Designing a minibinder against a Pseudobdellovibrionaceae nucleotidyltransferase family protein

A tryptophan offers its broad, flat ring from a helix at this site on a nucleotidyltransferase family protein from Pseudobdellovibrionaceae. Nearby run loops rich in proline and glycine, along with several charged side chains. Every structure and binding outcome here comes from computation, and none is measured.

The target sequence is MKISKEMSRKQFAAAVVQQLEKHSISCVLVGGACVSIYTDEKHASKDLDFISPSSQENIEKALAEIGFERKGRYFNHPDSELYVEFPTGPVAIGNRIPVKPEGELKVQKTTIQMLSPTQSVMDRLSAWFHWNDRRSLIHALWICEKQPVSIDKIRRWAANENSEEKFGQFLEQYKKLSKK

The starting binder, a helical protein of 75 residues, is MTKAELLERLRRKLAEYRERAKDGGGAYATQAPVYARLFEDPRFANVPWDDVAERADRMTDSQVVQRLYELAEAQ

Predicted starting complex, target first:
């Protein structure tokens, strides 16, 4: 796939994954891009975060072949306003590590490995639990509005995160969604 | 590398993640505690750090961190 300004977030992510696969580089989409995808772009950010076991140097070489340039922690393409980052793994959600991603997104012939909707909610809630990040709480609720999620799985994980009080606050807001 | 060099490598990564977390980077905020525990959780005191360090020149930070967590759980 050729990078262009007309690409959707999903198409842009797929172009990155396809190129990395040509170089036998695996990656997992995490963070805010998962929120954007699961909320049909209600959350919109320019950053896409991928976790990969590969080195930044190998990723840089692979992406350069399709026109990306590294600028600090970001990989940029002149024909896109979206940015790519590769935070160091392994994939973690709060204190749970490693985490096997349970979601995928198919774009044409490319499959993007990613957090599932339930895992994305937990990822956002970890920021609410541990850093009082209210925007992340709101993003978690937006996912719940559009995706089926396992509240029981989230509750058990929240207990292991010693965060029952903040889970209770999330649950209170979650129940208001079902009243609509 | 040596254990001391590996610890310094990981401390630099922790510092990087804490700095990026201040910019509202959710993934970095989530990942910073992963690194912090390597220095703070007593379960890591007994992992064979010298063995991991011996191989660390051929490993990414992700591979090193995953291996350290696996070793801590095996105790």
């Amino acid at each position: 796939m050729k990078i262009s300004k007309e690409m959707s977030r999903k198409q842009f992510a797929a172009a990155v994954v396809q190129q990395l696969e040509k170089h036998s580089i695996s990656c997992v989409l995490v963070g805010g891009a998962c929120v954007s995808i699961y909320t049909d772009e209600k959350h919109a950010s320019k950053d896409l975060d991928f976790i990969s076991p590969s080195s930044q140097e190998n990723i840089e070489k692979a992406l350069a072949e399709i026109g990306f340039e590294r600028k600090g922690r970001y990989f940029n393409h002149p024909d896109s306003e979206l940015y790519v980052e590769f935070p160091t793994g392994p994939v973690a959600i709060g204190n749970r590590i490693p985490v096997k991603p349970e979601g995928e997104l198919k774009v044409q012939k490319t499959t993007i490995q990613m957090l599932s909707p339930t895992q994305s909610v937990m990822d956002r809630l970890s920021a609410w639990f541990h850093w009082n990040d209210r925007r992340s709480l709101i993003h978690a609720l937006w996912i719940c509005e559009k995706q089926p999620v396992s509240i029981d799985k989230i509750r058990r994980w929240a207990a292991n995160e010693n965060s029952e009080e903040k889970f209770g606050q999330f649950l209170e807001q979650y129940k208001k969604l079902s009243k609509k | 590398m040596t254990k001391a060099e590996l610890l310094e490598r990981l401390r630099r990564k922790l510092a990087e993640y804490r700095e990026r977390a201040k910019d509202g980077g959710g993934a970095y905020a989530t990942q910073a505690p992963v690194y912090a525990r390597l220095f703070e959780d007593p379960r890591f005191a007994n992992v064979p750090w010298d063995d991991v360090a011996e191989r660390a020149d051929r490993m990414t930070d992700s591979q090193v961190v995953q291996r350290l967590y696996e070793l801590a759980e095996a105790q």

The tryptophan is target W131, and the binder also lies across the target loop P87, T88, G89 and P90. Each mutant is compared with the parent sequence, meaning the best design so far.

With Y35Q, the binder is predicted to bind about as tightly as before. The tyrosine in binder helix 2 rests against target T88, whereas glutamine only grazes it, and binder A27 picks up target P87. The ring seems dispensable here, but without a gain the parent sequence stays.

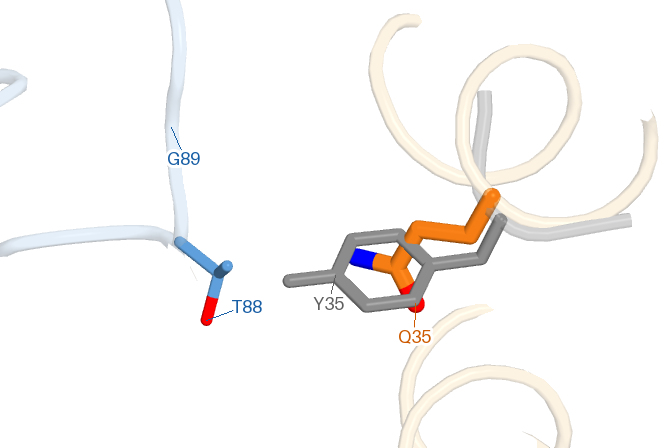
Y35Q is shown near target T88 and G89, with the old side chain gray, the new one orange and target residues blue. The close-ups each come from a single predicted structure, whose polar contacts are dashed; the description keeps to bonds found in a majority of the models.

After Y17R and D23I, the predicted affinity is lower. Y17, in binder helix 1, lies against target P87 and T88 and hydrogen-bonds to both the backbone and side chain of T88, while binder D23 has no lasting contact. Losing the tyrosine is the likelier cause, though the mutant cannot be placed reliably and neither substitution is tested alone.

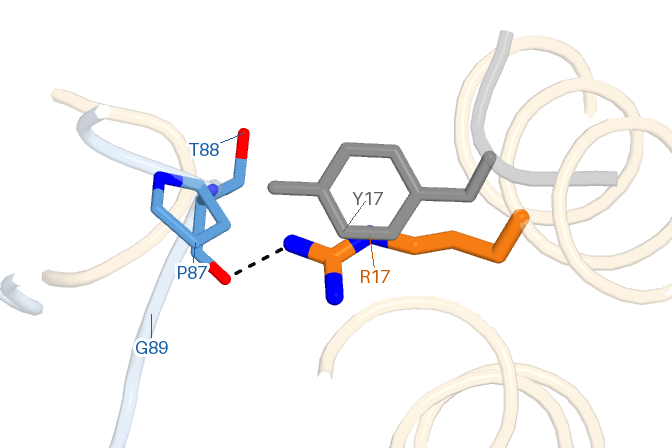
Y17R is shown beside target P87, T88 and G89.

Y35E, compared with the parent sequence, produces looser predicted binding. The model no longer settles on a binding arrangement. Since glutamine, of similar size, is tolerated here, the trouble is probably the negative charge beside target T88 rather than the missing ring.

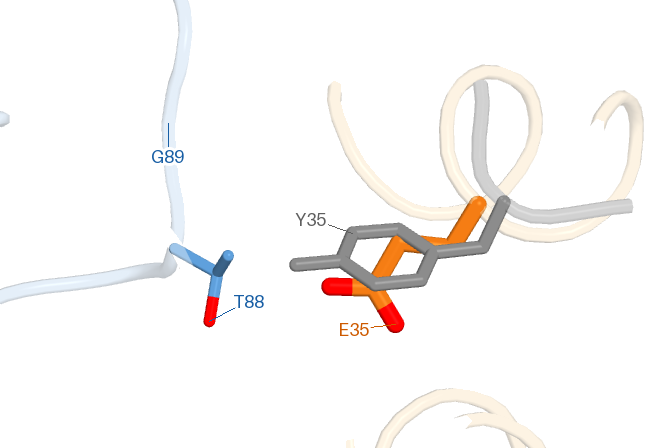
Y35E is shown beside target T88 and G89.

Versus the parent sequence, T60V is expected to bind worse. T60, in a binder loop, hydrogen-bonds to the backbone of target P53 and touches S54 and S55. Valine has nearly the same shape but a methyl in place of the hydroxyl, so the lost hydrogen bond is a reasonable explanation, although the mutant's position is uncertain.

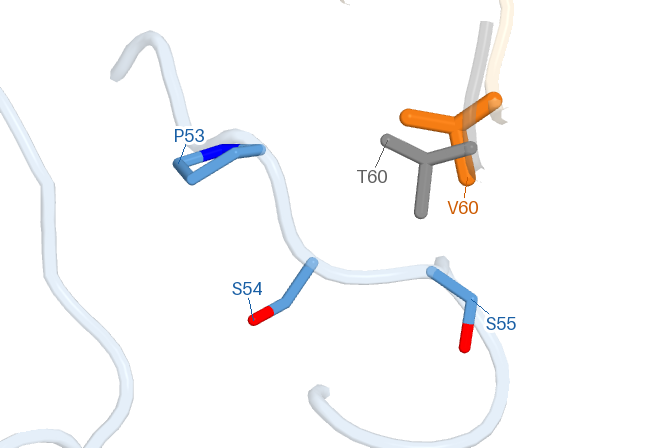
T60V is shown with target P53, S54 and S55.

With A29L and Q66E, the binder is predicted to bind more tightly. Position 29 in helix 2 still meets target W131, and position 66 in helix 4 still meets target P90. Leucine may cover the tryptophan ring better than alanine, but the credit belongs to the pair. Binder A27 gains target P87 as Y17 lets go of it, and binder Q31 loses its bond to the T88 backbone. Both substitutions enter the parent sequence.

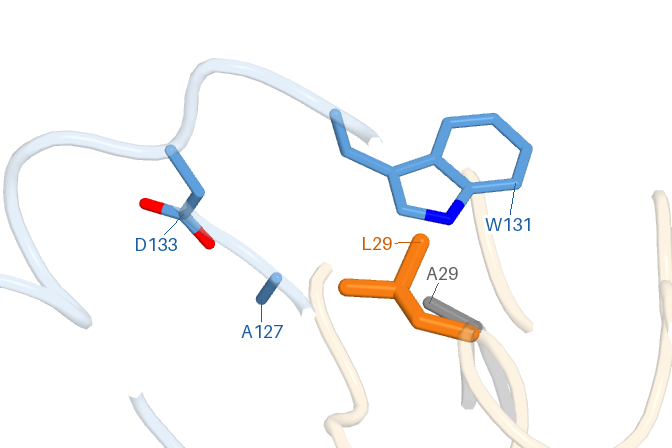
A29L is shown among target A127, W131 and D133.

After S62D, the computed affinity is lower. S62, in binder helix 4, sits against target G89 and hydrogen-bonds to its backbone. Aspartate keeps that bond and also reaches P53 and T88, and binder Q31 regains the T88 backbone. However, binder T60 loses its hold on P53 and S54, and Y35 leaves T88. The larger, charged side chain appears to make contacts at its neighbors' expense.

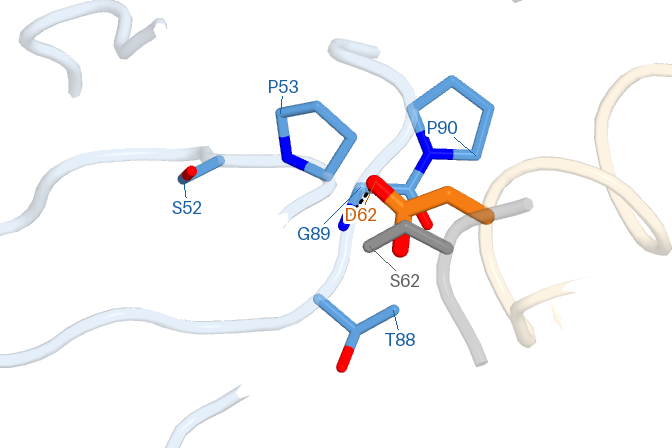
S62D is shown with target S52, P53 and T88 through P90.

T60Y and S62T together produce much looser predicted binding than the parent sequence. Both original residues bond to target backbone, at P53 and G89 respectively. A bulky ring and an added methyl may crowd these close approaches, but there is no trustworthy structure to confirm it.

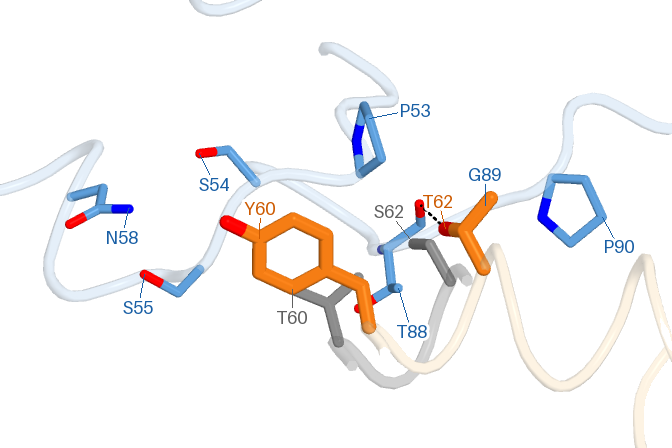
T60Y and S62T are shown near target P53 through S55 and T88 through P90.

Versus the parent sequence, the mutant with K13T and R37T is predicted to bind far worse. Binder K13 only brushes target T88, while R37 in helix 2 lies along target N95 and hydrogen-bonds to it. Threonine is probably too short to replace that arginine, though the mutant's placement is unresolved and K13T may contribute.

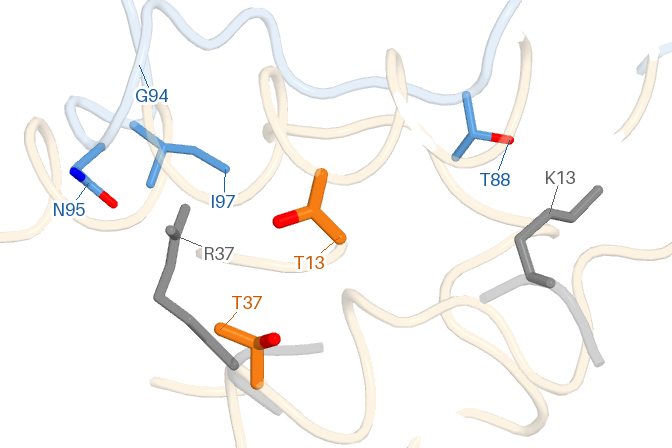
K13T and R37T, overlaid on the parent's pose, are shown with target T88, G94, N95 and I97.

With D23R and Q31E, the binder is expected to bind much less tightly. Binder D23 is just within reach of target R73, and Q31 hydrogen-bonds to the backbone of target P90. Arginine could repel R73, and glutamate lacks the amide NH that can donate to a backbone carbonyl. Either could explain the result, and the model finds no dependable arrangement.

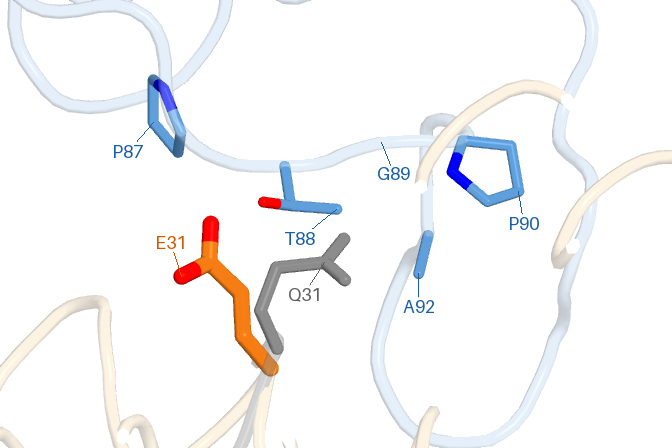
Q31E is shown against target P87 through P90 and A92.

After Q31D and S62N, the predicted affinity is far lower. The original residues bond to the target backbone at P90 and G89. Aspartate is shorter than glutamine and charged, while asparagine is bulkier than serine, so both may fit this loop poorly. Where the mutant would sit is unclear.

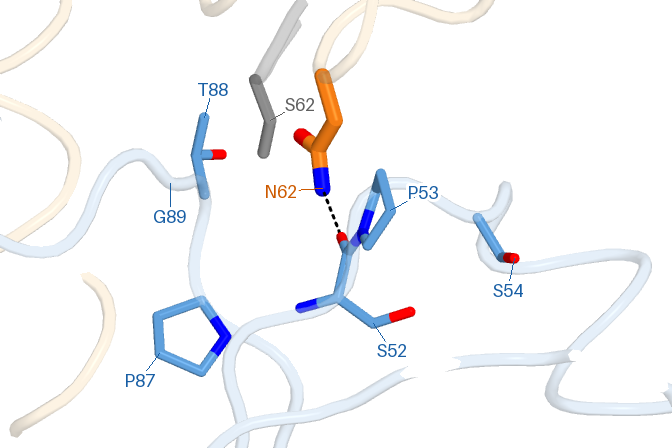
S62N is shown near target S52 through S54 and P87 through G89.

R20Y, compared with the parent sequence, produces tighter predicted binding. The arginine in binder helix 1 presses against target R73, bringing like charges together. Tyrosine keeps the contact without the repulsion, which probably explains the gain, and aromatic rings are good partners for arginine. Binder P33 also regains contact with target W131. R20Y is carried forward.

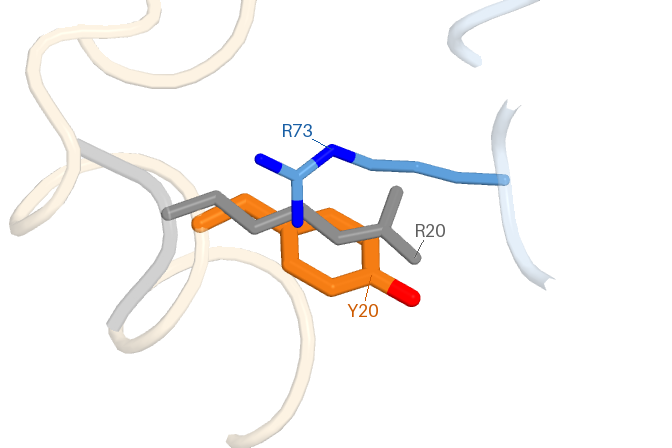
R20Y is shown next to target R73.

Versus the parent sequence, the combination of R37M and S62D is computed to bind far worse, with no reliable placement. Methionine cannot reproduce binder R37's hydrogen bond to target N95. Binder S62 now bonds to the backbones of both S52 and G89, and aspartate there was already unfavorable in an earlier parent, so the arginine's share is uncertain.

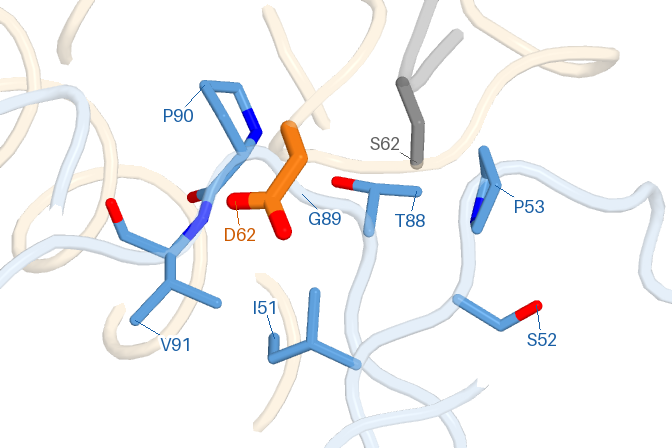
S62D, overlaid on the parent's pose, is shown with target I51 through P53 and T88 through V91.

With Y28T and Y69M, the binder is predicted to bind much less tightly. Y28, in binder helix 2, lies against target R73 and P87 and hydrogen-bonds to E85, whereas threonine holds none of them. Methionine at 69 preserves the contact with target I97, which points toward Y28T as the larger cost. Binder T30 also leaves target A92, and R37 shifts its bond to the N95 backbone.

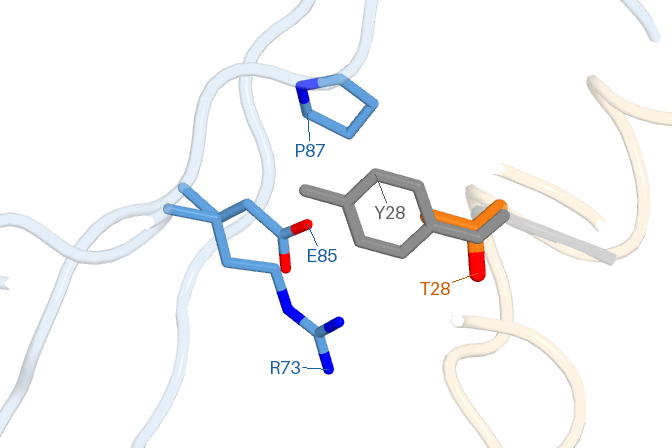
Y28T is shown with target R73, E85 and P87.

After Y28A and E66D, the modelled affinity is far lower. Alanine likewise gives up the tyrosine's contacts, while aspartate at 66 still touches target P90. Binder A27 and T30 lose target D49 and A92. Although neither substitution is isolated, the pattern suggests that Y28 helps seat this part of helix 2.

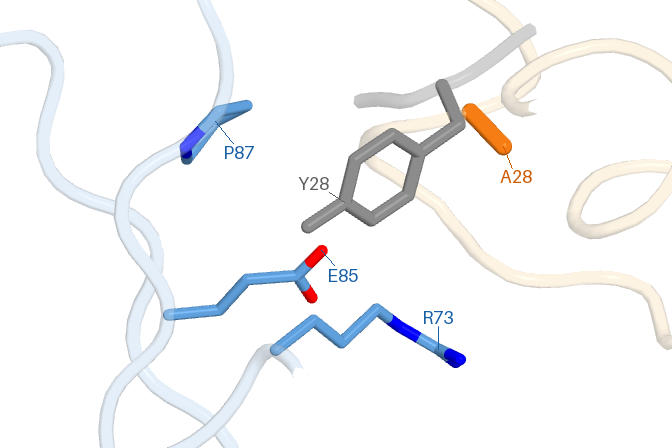
Y28A is shown with target R73, E85 and P87.

Y28W and Q31D together produce much looser predicted binding than the parent sequence. Tryptophan is aromatic but lacks the hydroxyl that tyrosine can offer target E85. Aspartate replaces a glutamine that, in this parent, bonds to the target T88 backbone. The mutant's position is too uncertain to say whether tryptophan alone would be tolerated.

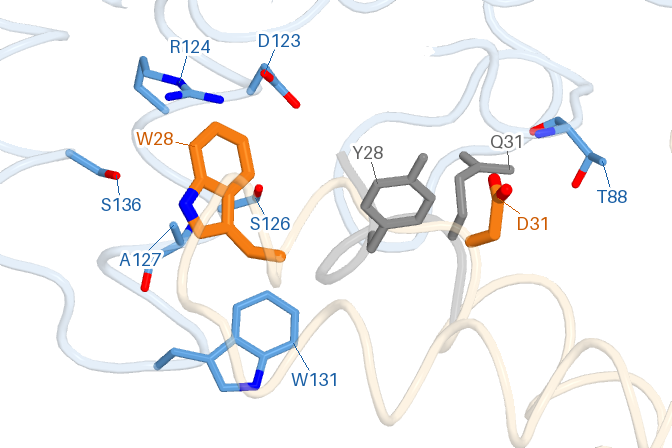
Y28W and Q31D, overlaid on the parent's pose, are shown with target T88, D123, R124, A127 and W131.

Versus the parent sequence, the mutant with R18L and D23E is predicted to bind better. Neither residue at binder position 18 holds the target. D23 by now forms a salt bridge with target R73, and glutamate keeps it. Elsewhere, the backbone of binder L29 gains a hydrogen bond to target W131, and T30 gains one to target D123. The longer acid may let the binder settle differently, but the contacts do not establish which substitution helps. Both are kept.

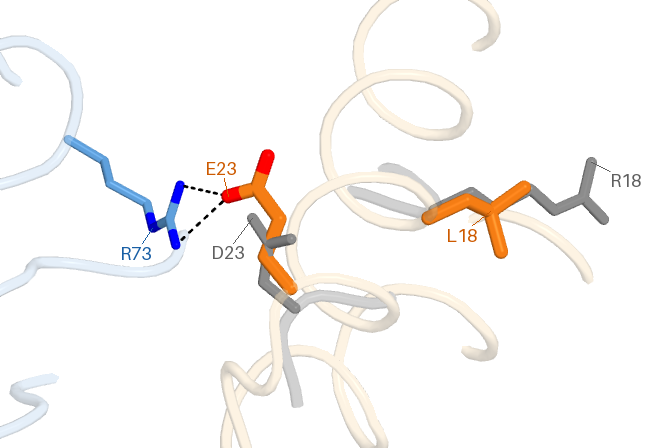
D23E and R18L are shown with target R73.

With E23D and Q31E, the binder is expected to bind much less tightly. The salt bridge to target R73 survives, and both residues at binder position 31 only skim the target around G89 and P90. Binder Y35 trades its bond to T88 for one to the G89 backbone, T60 leaves S55, and S62 touches T88 but loses its bond to S52. An acid at 31 may unsettle this region, though shortening residue 23 could contribute.

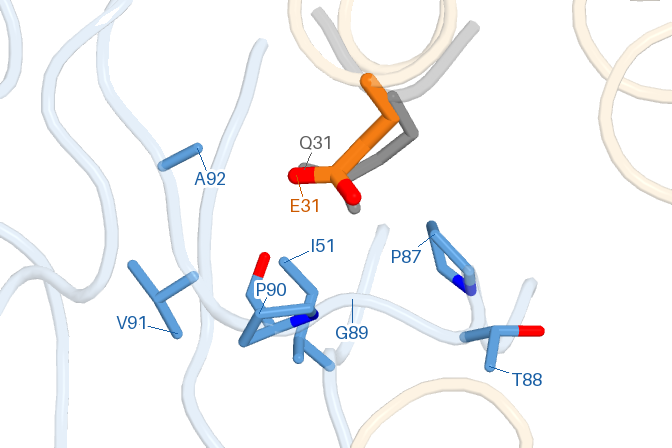
Q31E is shown with target I51 and P87 through A92.

The best design carries R18L, R20Y, D23E, A29L and Q66E. It is predicted to bind far better than the start, with a confidently modelled interface.

Its sequence is MTKAELLERLRRKLAEYLEYAKEGGGAYLTQAPVYARLFEDPRFANVPWDDVAERADRMTDSQVVERLYELAEAQ

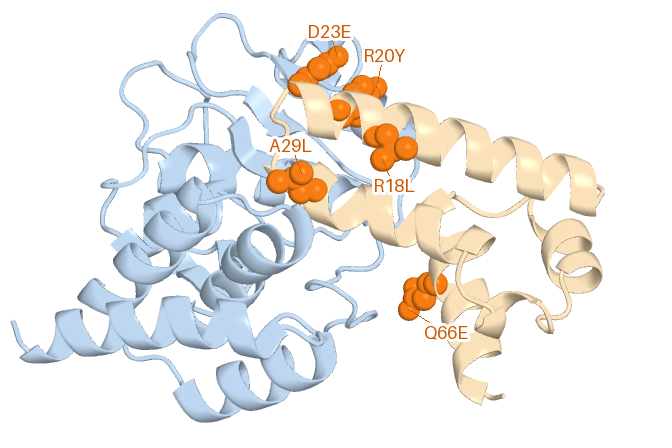
The final complex shows the target in pale blue, the binder in pale orange and the side chains that differ from the start as orange spheres.

The predictions favor a binder that meets target R73 with tyrosine at 20 and glutamate at 23, and that keeps Y28 spanning R73, E85 and P87. They favor leucine at 29 against target W131, although its benefit is seen only alongside Q66E. Along the target's loops they favor hydrogen-bonding side chains: Y17 at T88, the long R37 at G94 and N95, and the small hydroxyls of T60 and S62 against the backbone of S52, P53 and G89. Position 35 accepts tyrosine or neutral glutamine.

The predictions disfavor positive charge facing target R73, small residues at binder position 28, loss of the hydroxyl at 60 and extra bulk at 62. They also disfavor acids at 35 and 62, and probably at 31, where the evidence comes only from paired substitutions. Where this target presents its backbone at close range, neutral polar side chains of the right length are the best-supported choice.